# Reading nanobody mutations at the surface of a B3/B4 domain protein

The target is a B3/B4 tRNA-binding domain-containing protein from Bacillota.

Target sequence: MLSVTERWKQIHQGASLGLMVVKNVSSLEQYEALQDCKRDLEAVLRATFTSKEELSKSFPISVYSEYYKRYKKTYHVFQQLESIIFKGKSIPDVSPVVESMFMAELKNGLLTAGHEYAALNLPLTLDVATGNETYTLINGKKQAVKPQDMILSDAADIISSIIYGPDLRTCILPDTKDVVFIVYAPVGISRDMVINHFTDIYAYVKLASPEARIDQQHVYA

Starting nanobody binder, numbered sequentially rather than by an antibody scheme: QVQLVESGGGMVQPGGSLRLSCAASGFSFSDYDMSWVRRAPGKGPEWVSVILAINGATSYADSVEGRFTISRDNAKNTLYLQMNSLKPEDTALYYCARVIKTGDYPYLYWGQGTQVTVSS

Folding the sequences together gives this model.
């Protein structure tokens, strides 16, 4: 399903990528249980962190923040956590599947992308950007990638990068039934953390999609 | 509750025109960039156009530039797409999308879509 280039292994030694395929996701029903979990997660996060400094230095936020800092960027999950914990913002309403992924991201701090399974031109390739590539982001913006950033491509084009996130062509839609979840794990993020993160995503997905099932789960290094 | 409801789709002959509408509710419409995205049969979504909240600036995919016009009416919380000189390759499900950004990392809230079919 996915190959890793030698260049990626050399540049990002000790990093990994998690992949999980979940099938039979339903967007036709909303369960109050997922909404209750949102409120519970917000309360737990607010009780866990008492300052911005504590949050920014927490593991694994600090691992991604160091990665993003190389490119003079701020880790977006840190920014979302800051908004929820210290500025009173709520986890946004998007769709049950995207909310499930986002809740796991906030809970565990691991950078996650979701893709429509049927839109992928397999196989996937995990590689390192030269800096000359461009792709179309989920908001339609044509974006040049950063040199040495981790990129994931299918047979047609780049589908995500750590710094700029997922593409539009393969993004989750309201009628998506089968989803590929991708976890970018820079050095310092263990295999067990990635597996536990997938367990959380799946548990949240099941609250809104009782017929959902894991089709594949892999960690590539 | 955030809702985006698209309308105005249908069947039309090549060279024809359609005007899509998207009624928005449950959020401060004027504060958000808004986008049209389409999904052709057997293909993934393709970005069509965006209109910025801050200054109303517009941008279009190369495939539709000069033929399609995005606009918004903030008083009516409504997004529009005027589609002229339609071609068979414009056949798709057209989604209205609300753009939500954290830094450079965007998220979209999608409507249900409205079908446009261009055939003779």
């Amino acid at each position: 399903m996915l190959s890793v280039t030698e260049r990626w292994k050399q540049i990002h030694q000790g990093a990994s990528l998690g992949l999980m395929v979940v099938k039979n996701v339903s967007s036709l029903e909303q369960y109050e249980a997922l909404q209750d979990c949102k409120r519970d997660l917000e309360a737990v996060l607010r009780a866990t962190f008492t300052s911005k400094e504590e949050l920014s230095k927490s593991f694994p936020i600090s691992v991604y923040s160091e990665y993003y800092k190389r490119y003079k960027k701020t880790y977006h999950v840190f920014q979302q956590l800051e908004s929820i914990i210290f500025k009173g913002k709520s986890i946004p309403d998007v769709s049950p599947v995207v909310e499930s992924m986002f809740m796991a991201e906030l809970k565990n701090g691991l950078l996650t992308a979701g893709h429509e399974y049927a839109a992928l031109n397999l196989p996937l390739t995990l590689d390192v950007a030269t800096g000359n590539e461009t792709y179309t982001l989920i908001n339609g913006k044509k974006q040049a990638v950063k040199p040495q950033d981790m990129i994931l491509s299918d047979a047609a084009d780049i589908i995500s990068s750590i710094i700029y996130g997922p593409d539009l062509r393969t993004c989750i839609l309201p009628d998506t039934k089968d989803v590929v979840f991708i976890v970018y794990a820079p050095v310092g993020i263990s295999r067990d953390m990635v597996i536990n993160h997938f367990t959380d995503i799946y548990a949240y997905v099941k609250l809104a999609s009782p017929e959902a099932r894991i089709d594949q789960q892999h960690v590539y290094a | 509750q955030v809702q985006l409801v698209e309308s105005g789709g249908g069947m039309v002959q090549p060279g024809g025109s359609l005007r899509l509408s998207c009624a928005a509710s449950g959020f401060s419409f004027s504060d958000y960039d808004m986008s049209w995205v389409r999904r052709a049969p057997g293909k993934g979504p393709e970005w069509v156009s965006v209109i910025l909240a801050i200054n109303g600036a517009t941008s279009y995919a190369d495939s539709v530039e000069g033929r399609f016009t995005i606009s918004r009416d903030n008083a009516k919380n409504t997004l529009y797409l005027q589609m002229n000189s339609l071609k068979p390759e414009d056949t798709a499900l057209y989604y209205c999308a609300r753009v939500i950004k954290t830094g450079d990392y965007p998220y979209l809230y999608w409507g249900q879509g409205t079908q446009v079919t261009v055939s003779s």

Every structure and change in binding described here is a computational prediction, unconfirmed by measurement.

## 1. Asp104Phe + Tyr107Phe + Leu108Tyr

Is Asp104Phe + Tyr107Phe + Leu108Tyr, in the binder's CDR3 loop, expected to render it less effective at binding the target?

Prediction: Yes, less effective, so the starting design remains the running best.

Binder position 104 gives up a salt bridge to target Lys73 and packing on Tyr164, and its new ring only grazes the surface. Binder Phe107 gains target Val94 and Val98 but, lacking a hydroxyl, loses the hydrogen bond to His76. Binder Tyr108 adds a hydrogen bond to the backbone of target Ile138. The binder also shifts, and no single mutation can be blamed.

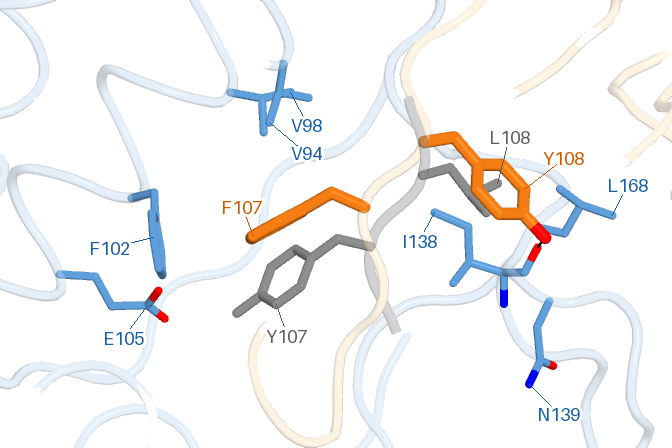
Tyr107Phe + Leu108Tyr, with old side chains gray, new ones orange and target residues, including Val94, Phe102 and Ile138, blue. Only one of the repeated predictions is pictured each time, with dashes for its possible hydrogen bonds; the text counts only contacts that most of the models share.

## 2. Tyr109Leu

What consequence does Tyr109Leu have for modelled binding?

Prediction: Essentially none, and the running best is unchanged.

Tyr109 in CDR3 lies against target Asp93 and Val94, whereas leucine meets only Val94. A hydrophobic contact with that valine may be all this position needs.

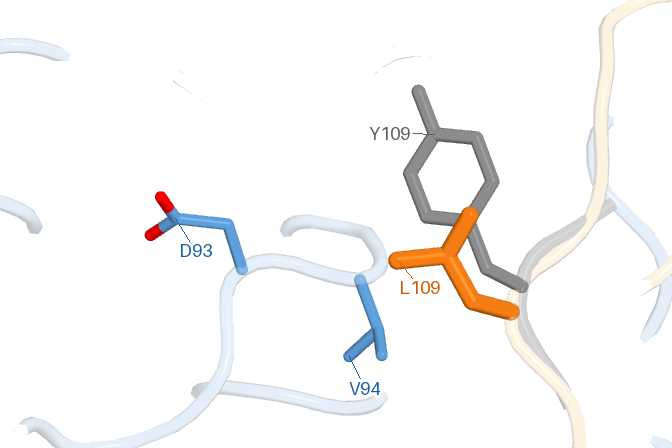
Tyr109Leu beside target Asp93 and Val94.

## 3. Asp104Pro

What's the likely effect of Asp104Pro?

Prediction: Likely no real change, and the binder keeps Asp104.

Proline trades the salt bridge to target Lys73 and contact with Tyr164 for packing on His76. Nearby, binder Tyr105 gains a hydrogen bond to the target's Ile162 backbone, and binder Tyr107 reaches target Met101 and Pro166. Either the salt bridge matters little or these gains offset its loss.

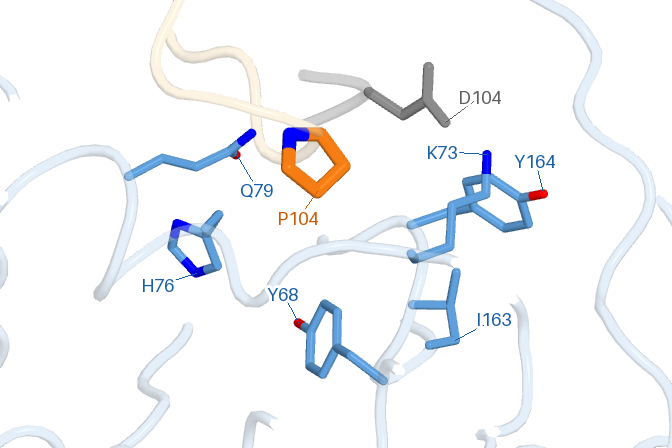
Asp104Pro with target Lys73, His76 and Tyr164.

## 4. Tyr105Glu

Does Tyr105Glu make the binder less effective in the model?

Prediction: No, about equally effective, so the running best stands.

The CDR3 tyrosine rests against target His76, Leu111, Tyr164, Gly165 and Pro166. Glutamate retains only His76, now with a hydrogen bond, and the binder settles differently. The polar contact and repositioning may compensate, suggesting that the ring is dispensable.

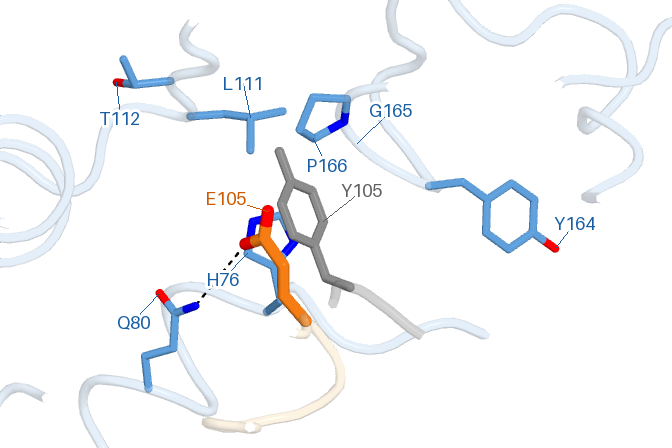
Tyr105Glu among target His76, Leu111, Tyr164 and Pro166.

## 5. Leu108Arg

What does Leu108Arg do to predicted binding?

Prediction: Binding becomes much weaker, and the mutation is dropped.

Leu108 in CDR3 makes a hydrophobic contact with target Ile138. With arginine, the binder cannot be placed reliably, so there are no new contacts to interpret. A long, charged side chain plausibly suits this nonpolar spot poorly.

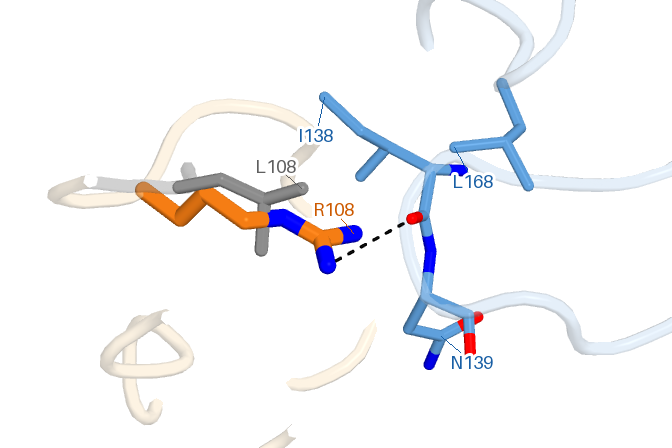
Leu108Arg with target Ile138, Asn139 and Leu168.

## 6. Tyr105Arg

What effect is expected from Tyr105Arg?

Prediction: Likely a gain in binding, and this variant becomes the running best.

Arginine preserves tyrosine's contacts with target His76, Leu111, Tyr164 and Gly165, losing Pro166. Its long, flexible chain may fit this partly polar surface more comfortably, but the contacts alone do not explain the gain.

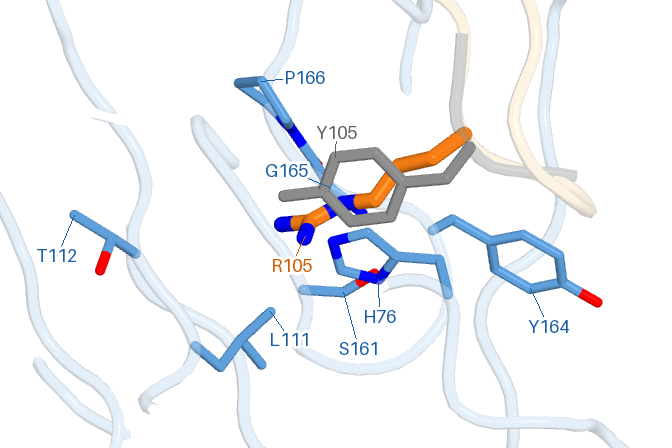
Tyr105Arg alongside target His76, Leu111, Tyr164 and Gly165.

## 7. Asp31Ser + Arg105Met

Is Asp31Ser + Arg105Met predicted to leave the binder less effective?

Prediction: No, more effective, and both mutations are carried forward.

Binder position 31, in CDR1, has no lasting contact with the target before or after. Binder Met105, long but uncharged, keeps target His76 and Gly165 while letting go of Leu111 and Tyr164. The backbone of binder Thr102 gains a hydrogen bond to target Gln80, and binder Asp104 exchanges its salt bridge with target Lys73 for a hydrogen bond to Gln79. The benefit may come from these adjustments along the loop, but it cannot be assigned to either mutation.

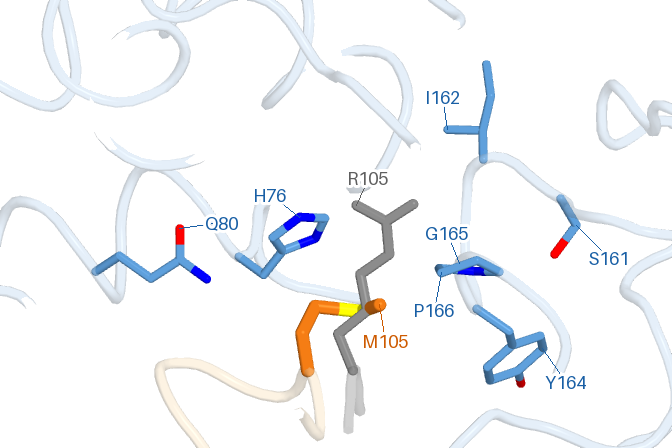
Arg105Met near target His76, Gln80 and Gly165.

## 8. Met105Thr + Tyr107Val

What consequence does Met105Thr + Tyr107Val have for computed binding?

Prediction: Binding becomes far weaker, so neither mutation is kept.

Binder Thr105 hydrogen-bonds to target His76 but no longer reaches Gly165. In the running best, binder Tyr107 covers a hydrophobic patch of target Val94, Val98 and Phe102, and valine misses Val98. Binder Asp104 also loses its bond to target Gln79. Shortening both side chains probably leaves the interface underfilled, though their shares of the loss are unknown.

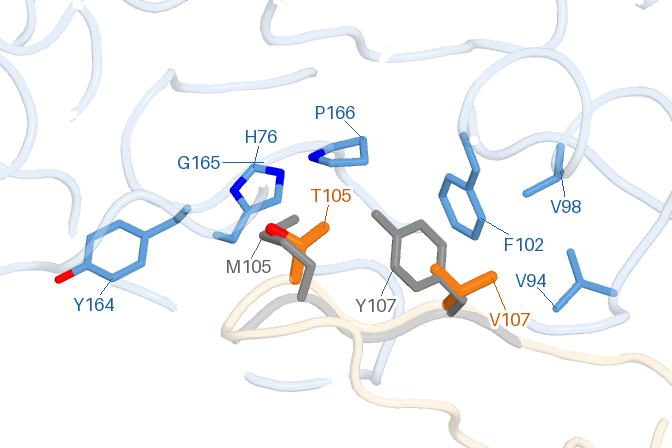
Met105Thr + Tyr107Val with target His76, Val94, Val98, Phe102 and Gly165.

## 9. Lys101Tyr + Thr102Phe + Met105Arg

What's the likely effect of Lys101Tyr + Thr102Phe + Met105Arg?

Prediction: Likely stronger binding, making this the new running best.

All three sit in CDR3. Where binder Lys101 has no stable partner, tyrosine hydrogen-bonds to target Asn139. Binder Thr102 touches target Gln80 and Phe102, and the larger phenylalanine extends that packing to the target's nonpolar Ile84, Pro92 and Leu106.

Binder Arg105 keeps methionine's contacts and adds hydrogen bonds to target Tyr68 and the Ile162 backbone. Target His76 gains hydrogen bonds with the binder's Tyr107 and Asp104 backbone, while binder framework residue Arg39 loses contact with target Leu173. Hydrophobic burial and a richer polar network could both help, but this variant does not separate them.

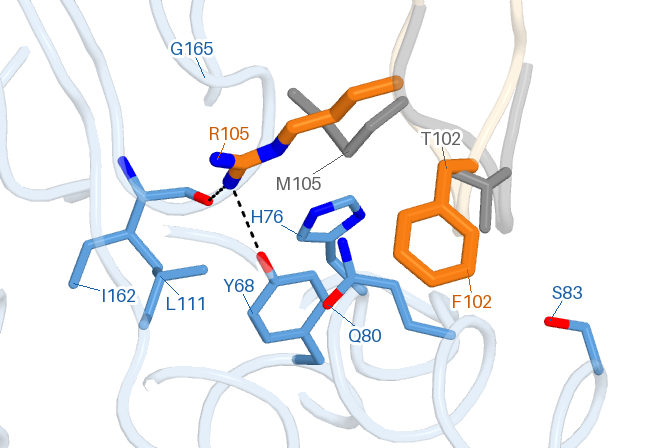
Thr102Phe + Met105Arg amid target Tyr68, His76, Gln80 and Ile162.

## 10. Leu52Arg + Ile100Val

Does Leu52Arg + Ile100Val render the modelled binder less effective?

Prediction: No, it is about as effective, and the pair is not adopted.

Binder position 52, in CDR2, makes no persistent contact with either side chain. In CDR3, Val100 keeps isoleucine's contact with target Pro92 and adds Val94, while binder Arg98 gains a hydrogen bond to the target's Asp93 backbone. Extra contacts do not necessarily improve a design.

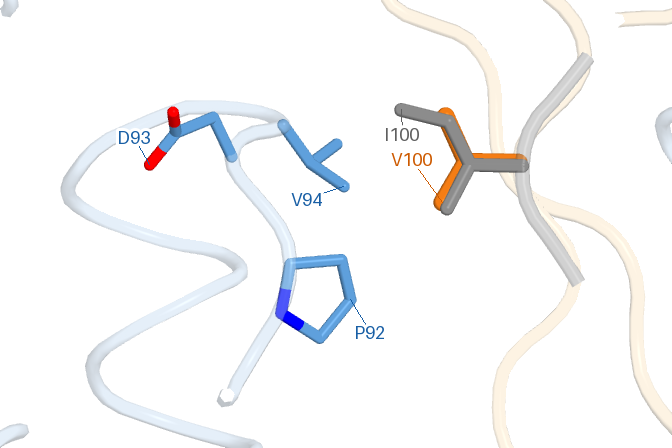
Ile100Val next to target Pro92, Asp93 and Val94.

## 11. Arg105Ser

How does Arg105Ser affect predicted binding?

Prediction: Binding becomes weaker, so arginine stays.

Serine only brushes target His76 and Gln80, losing arginine's packing and its hydrogen bonds to target Tyr68 and Ile162. Binder Asp104 and Tyr107 also lose their bonds to target His76, although the backbone of binder Phe102 gains one to target Gln80. Serine seems too short to fill the site and support the neighbouring loop residues.

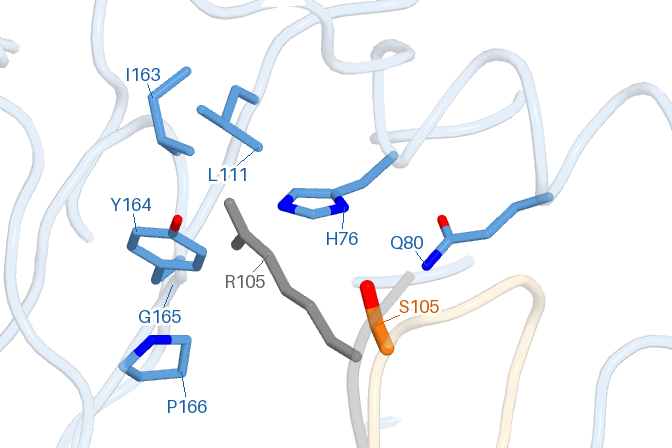
Arg105Ser with target His76, Gln80 and Gly165.

## 12. Phe102Glu + Arg105Asn + Tyr107Leu

What is the expected result of Phe102Glu + Arg105Asn + Tyr107Leu?

Prediction: Likely a large loss in binding, and the running best holds.

Binder Glu102 loses target Ile84, Pro92 and Leu106 and brings a negative charge close to target Glu105. Binder Asn105 retains only packing on target His76, and binder Leu107 only packing on target Phe102, so the hydrogen bonds at both positions disappear. Charge repulsion and reduced burial probably combine, with no mutation singled out.

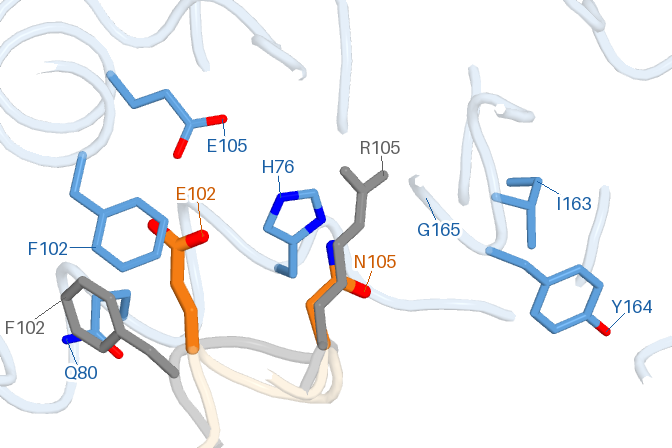
Phe102Glu + Arg105Asn near target His76, Gln80, Phe102 and Glu105.

## 13. Leu108Glu

Is Leu108Glu expected to make the binder less effective?

Prediction: Yes, less effective, and leucine is retained.

Glutamate merely skims target Val94 and Ile138, where leucine sits against Ile138. New contacts from binder Arg39 to target Leu173 and binder Arg98 to target Asp93 do not make up the difference. Since both charges fare poorly here, the position appears to prefer a nonpolar side chain.

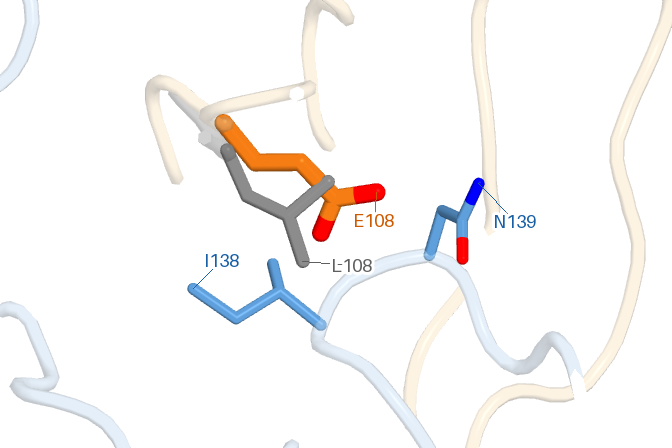
Leu108Glu beside target Ile138 and Asn139.

## 14. Tyr101Thr + Phe102Val + Gly103Leu

What consequence does Tyr101Thr + Phe102Val + Gly103Leu have for modelled binding?

Prediction: Binding becomes much weaker, and the variant is set aside.

Binder Thr101 loses the hydrogen bond to target Asn139. Binder Val102, though hydrophobic, reaches only target Gln80. Binder Leu103 leans on target Gln79, which glycine hardly meets, while binder Asp104 loses its hold on target His76. Removing the aromatic rings may be costly, as may replacing a flexible glycine, but the effects are entangled.

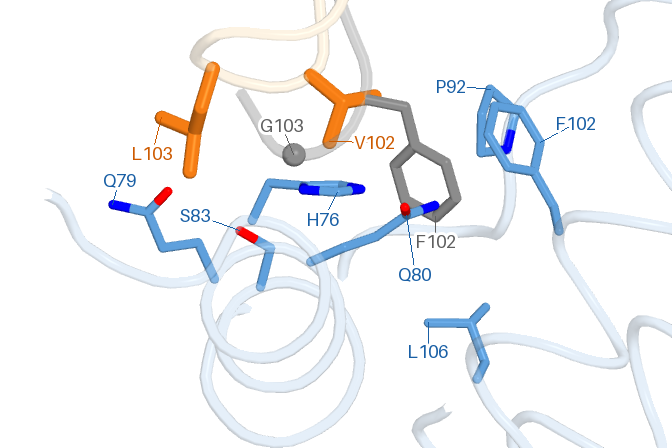
Phe102Val + Gly103Leu with target Gln79, Gln80, Pro92 and Leu106.

## 15. Ser28Thr + Val99Ile

What's the likely effect of Ser28Thr + Val99Ile?

Prediction: Likely no real change, leaving the running best in place.

Binder position 28, in CDR1, forms no consistent contact either way. In CDR3, Ile99 reaches target Asn139, whereas valine has no regular partner. Both mutations are conservative, and the added contact apparently counts for little.

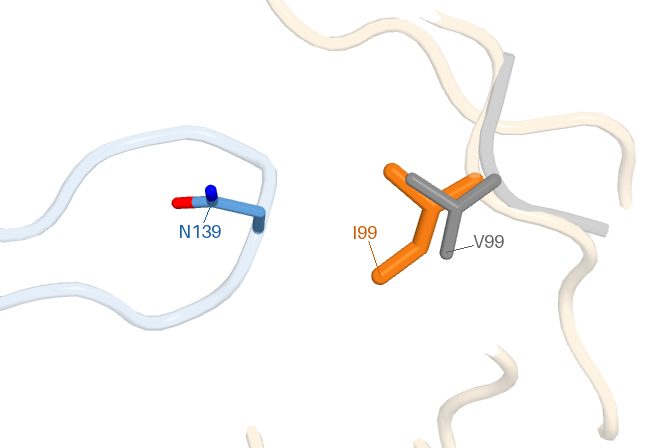
Val99Ile beside target Asn139.

## The overall best design

Variant 9 is the best overall, differing from the start by Asp31Ser + Lys101Tyr + Thr102Phe + Tyr105Arg. It is predicted to bind far better than the starting design, with a confidently modelled interface.

Final sequence: QVQLVESGGGMVQPGGSLRLSCAASGFSFSSYDMSWVRRAPGKGPEWVSVILAINGATSYADSVEGRFTISRDNAKNTLYLQMNSLKPEDTALYYCARVIYFGDRPYLYWGQGTQVTVSS

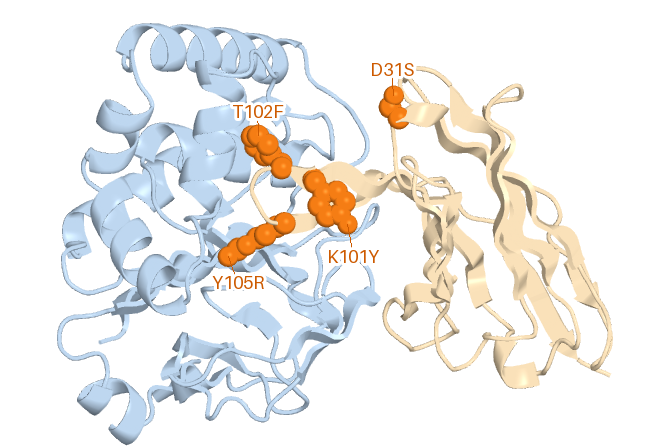
The whole final complex, with the target pale blue, the binder pale orange and side chains that differ from the start as orange spheres.

## What this target wants from a binder

The predictions favor an interface carried mainly by CDR3. A large hydrophobic residue at binder position 102 reaches target Ile84, Pro92, Phe102 and Leu106. Binder Tyr107 covers target Val94, Val98 and Phe102 while bonding to His76, and binder Tyr101 bonds to target Asn139. Support for these aromatics comes only from combined mutations.

Single mutations favor leucine at binder position 108, against target Ile138, and arginine at binder position 105, spanning target His76, Tyr68 and Ile162. Methionine, also long, serves at 105 in a combined variant. The binder's framework, never varied, adds a salt bridge from Arg39 to target Asp175, along with packing from its own Pro45, Trp47 and Trp110.

The binder tolerates proline at 104 and leucine at 109. The predictions argue against a charge at 108, a short side chain at 105, and combinations that shrink the aromatics at 102 or 107 or put an acid near target Glu105.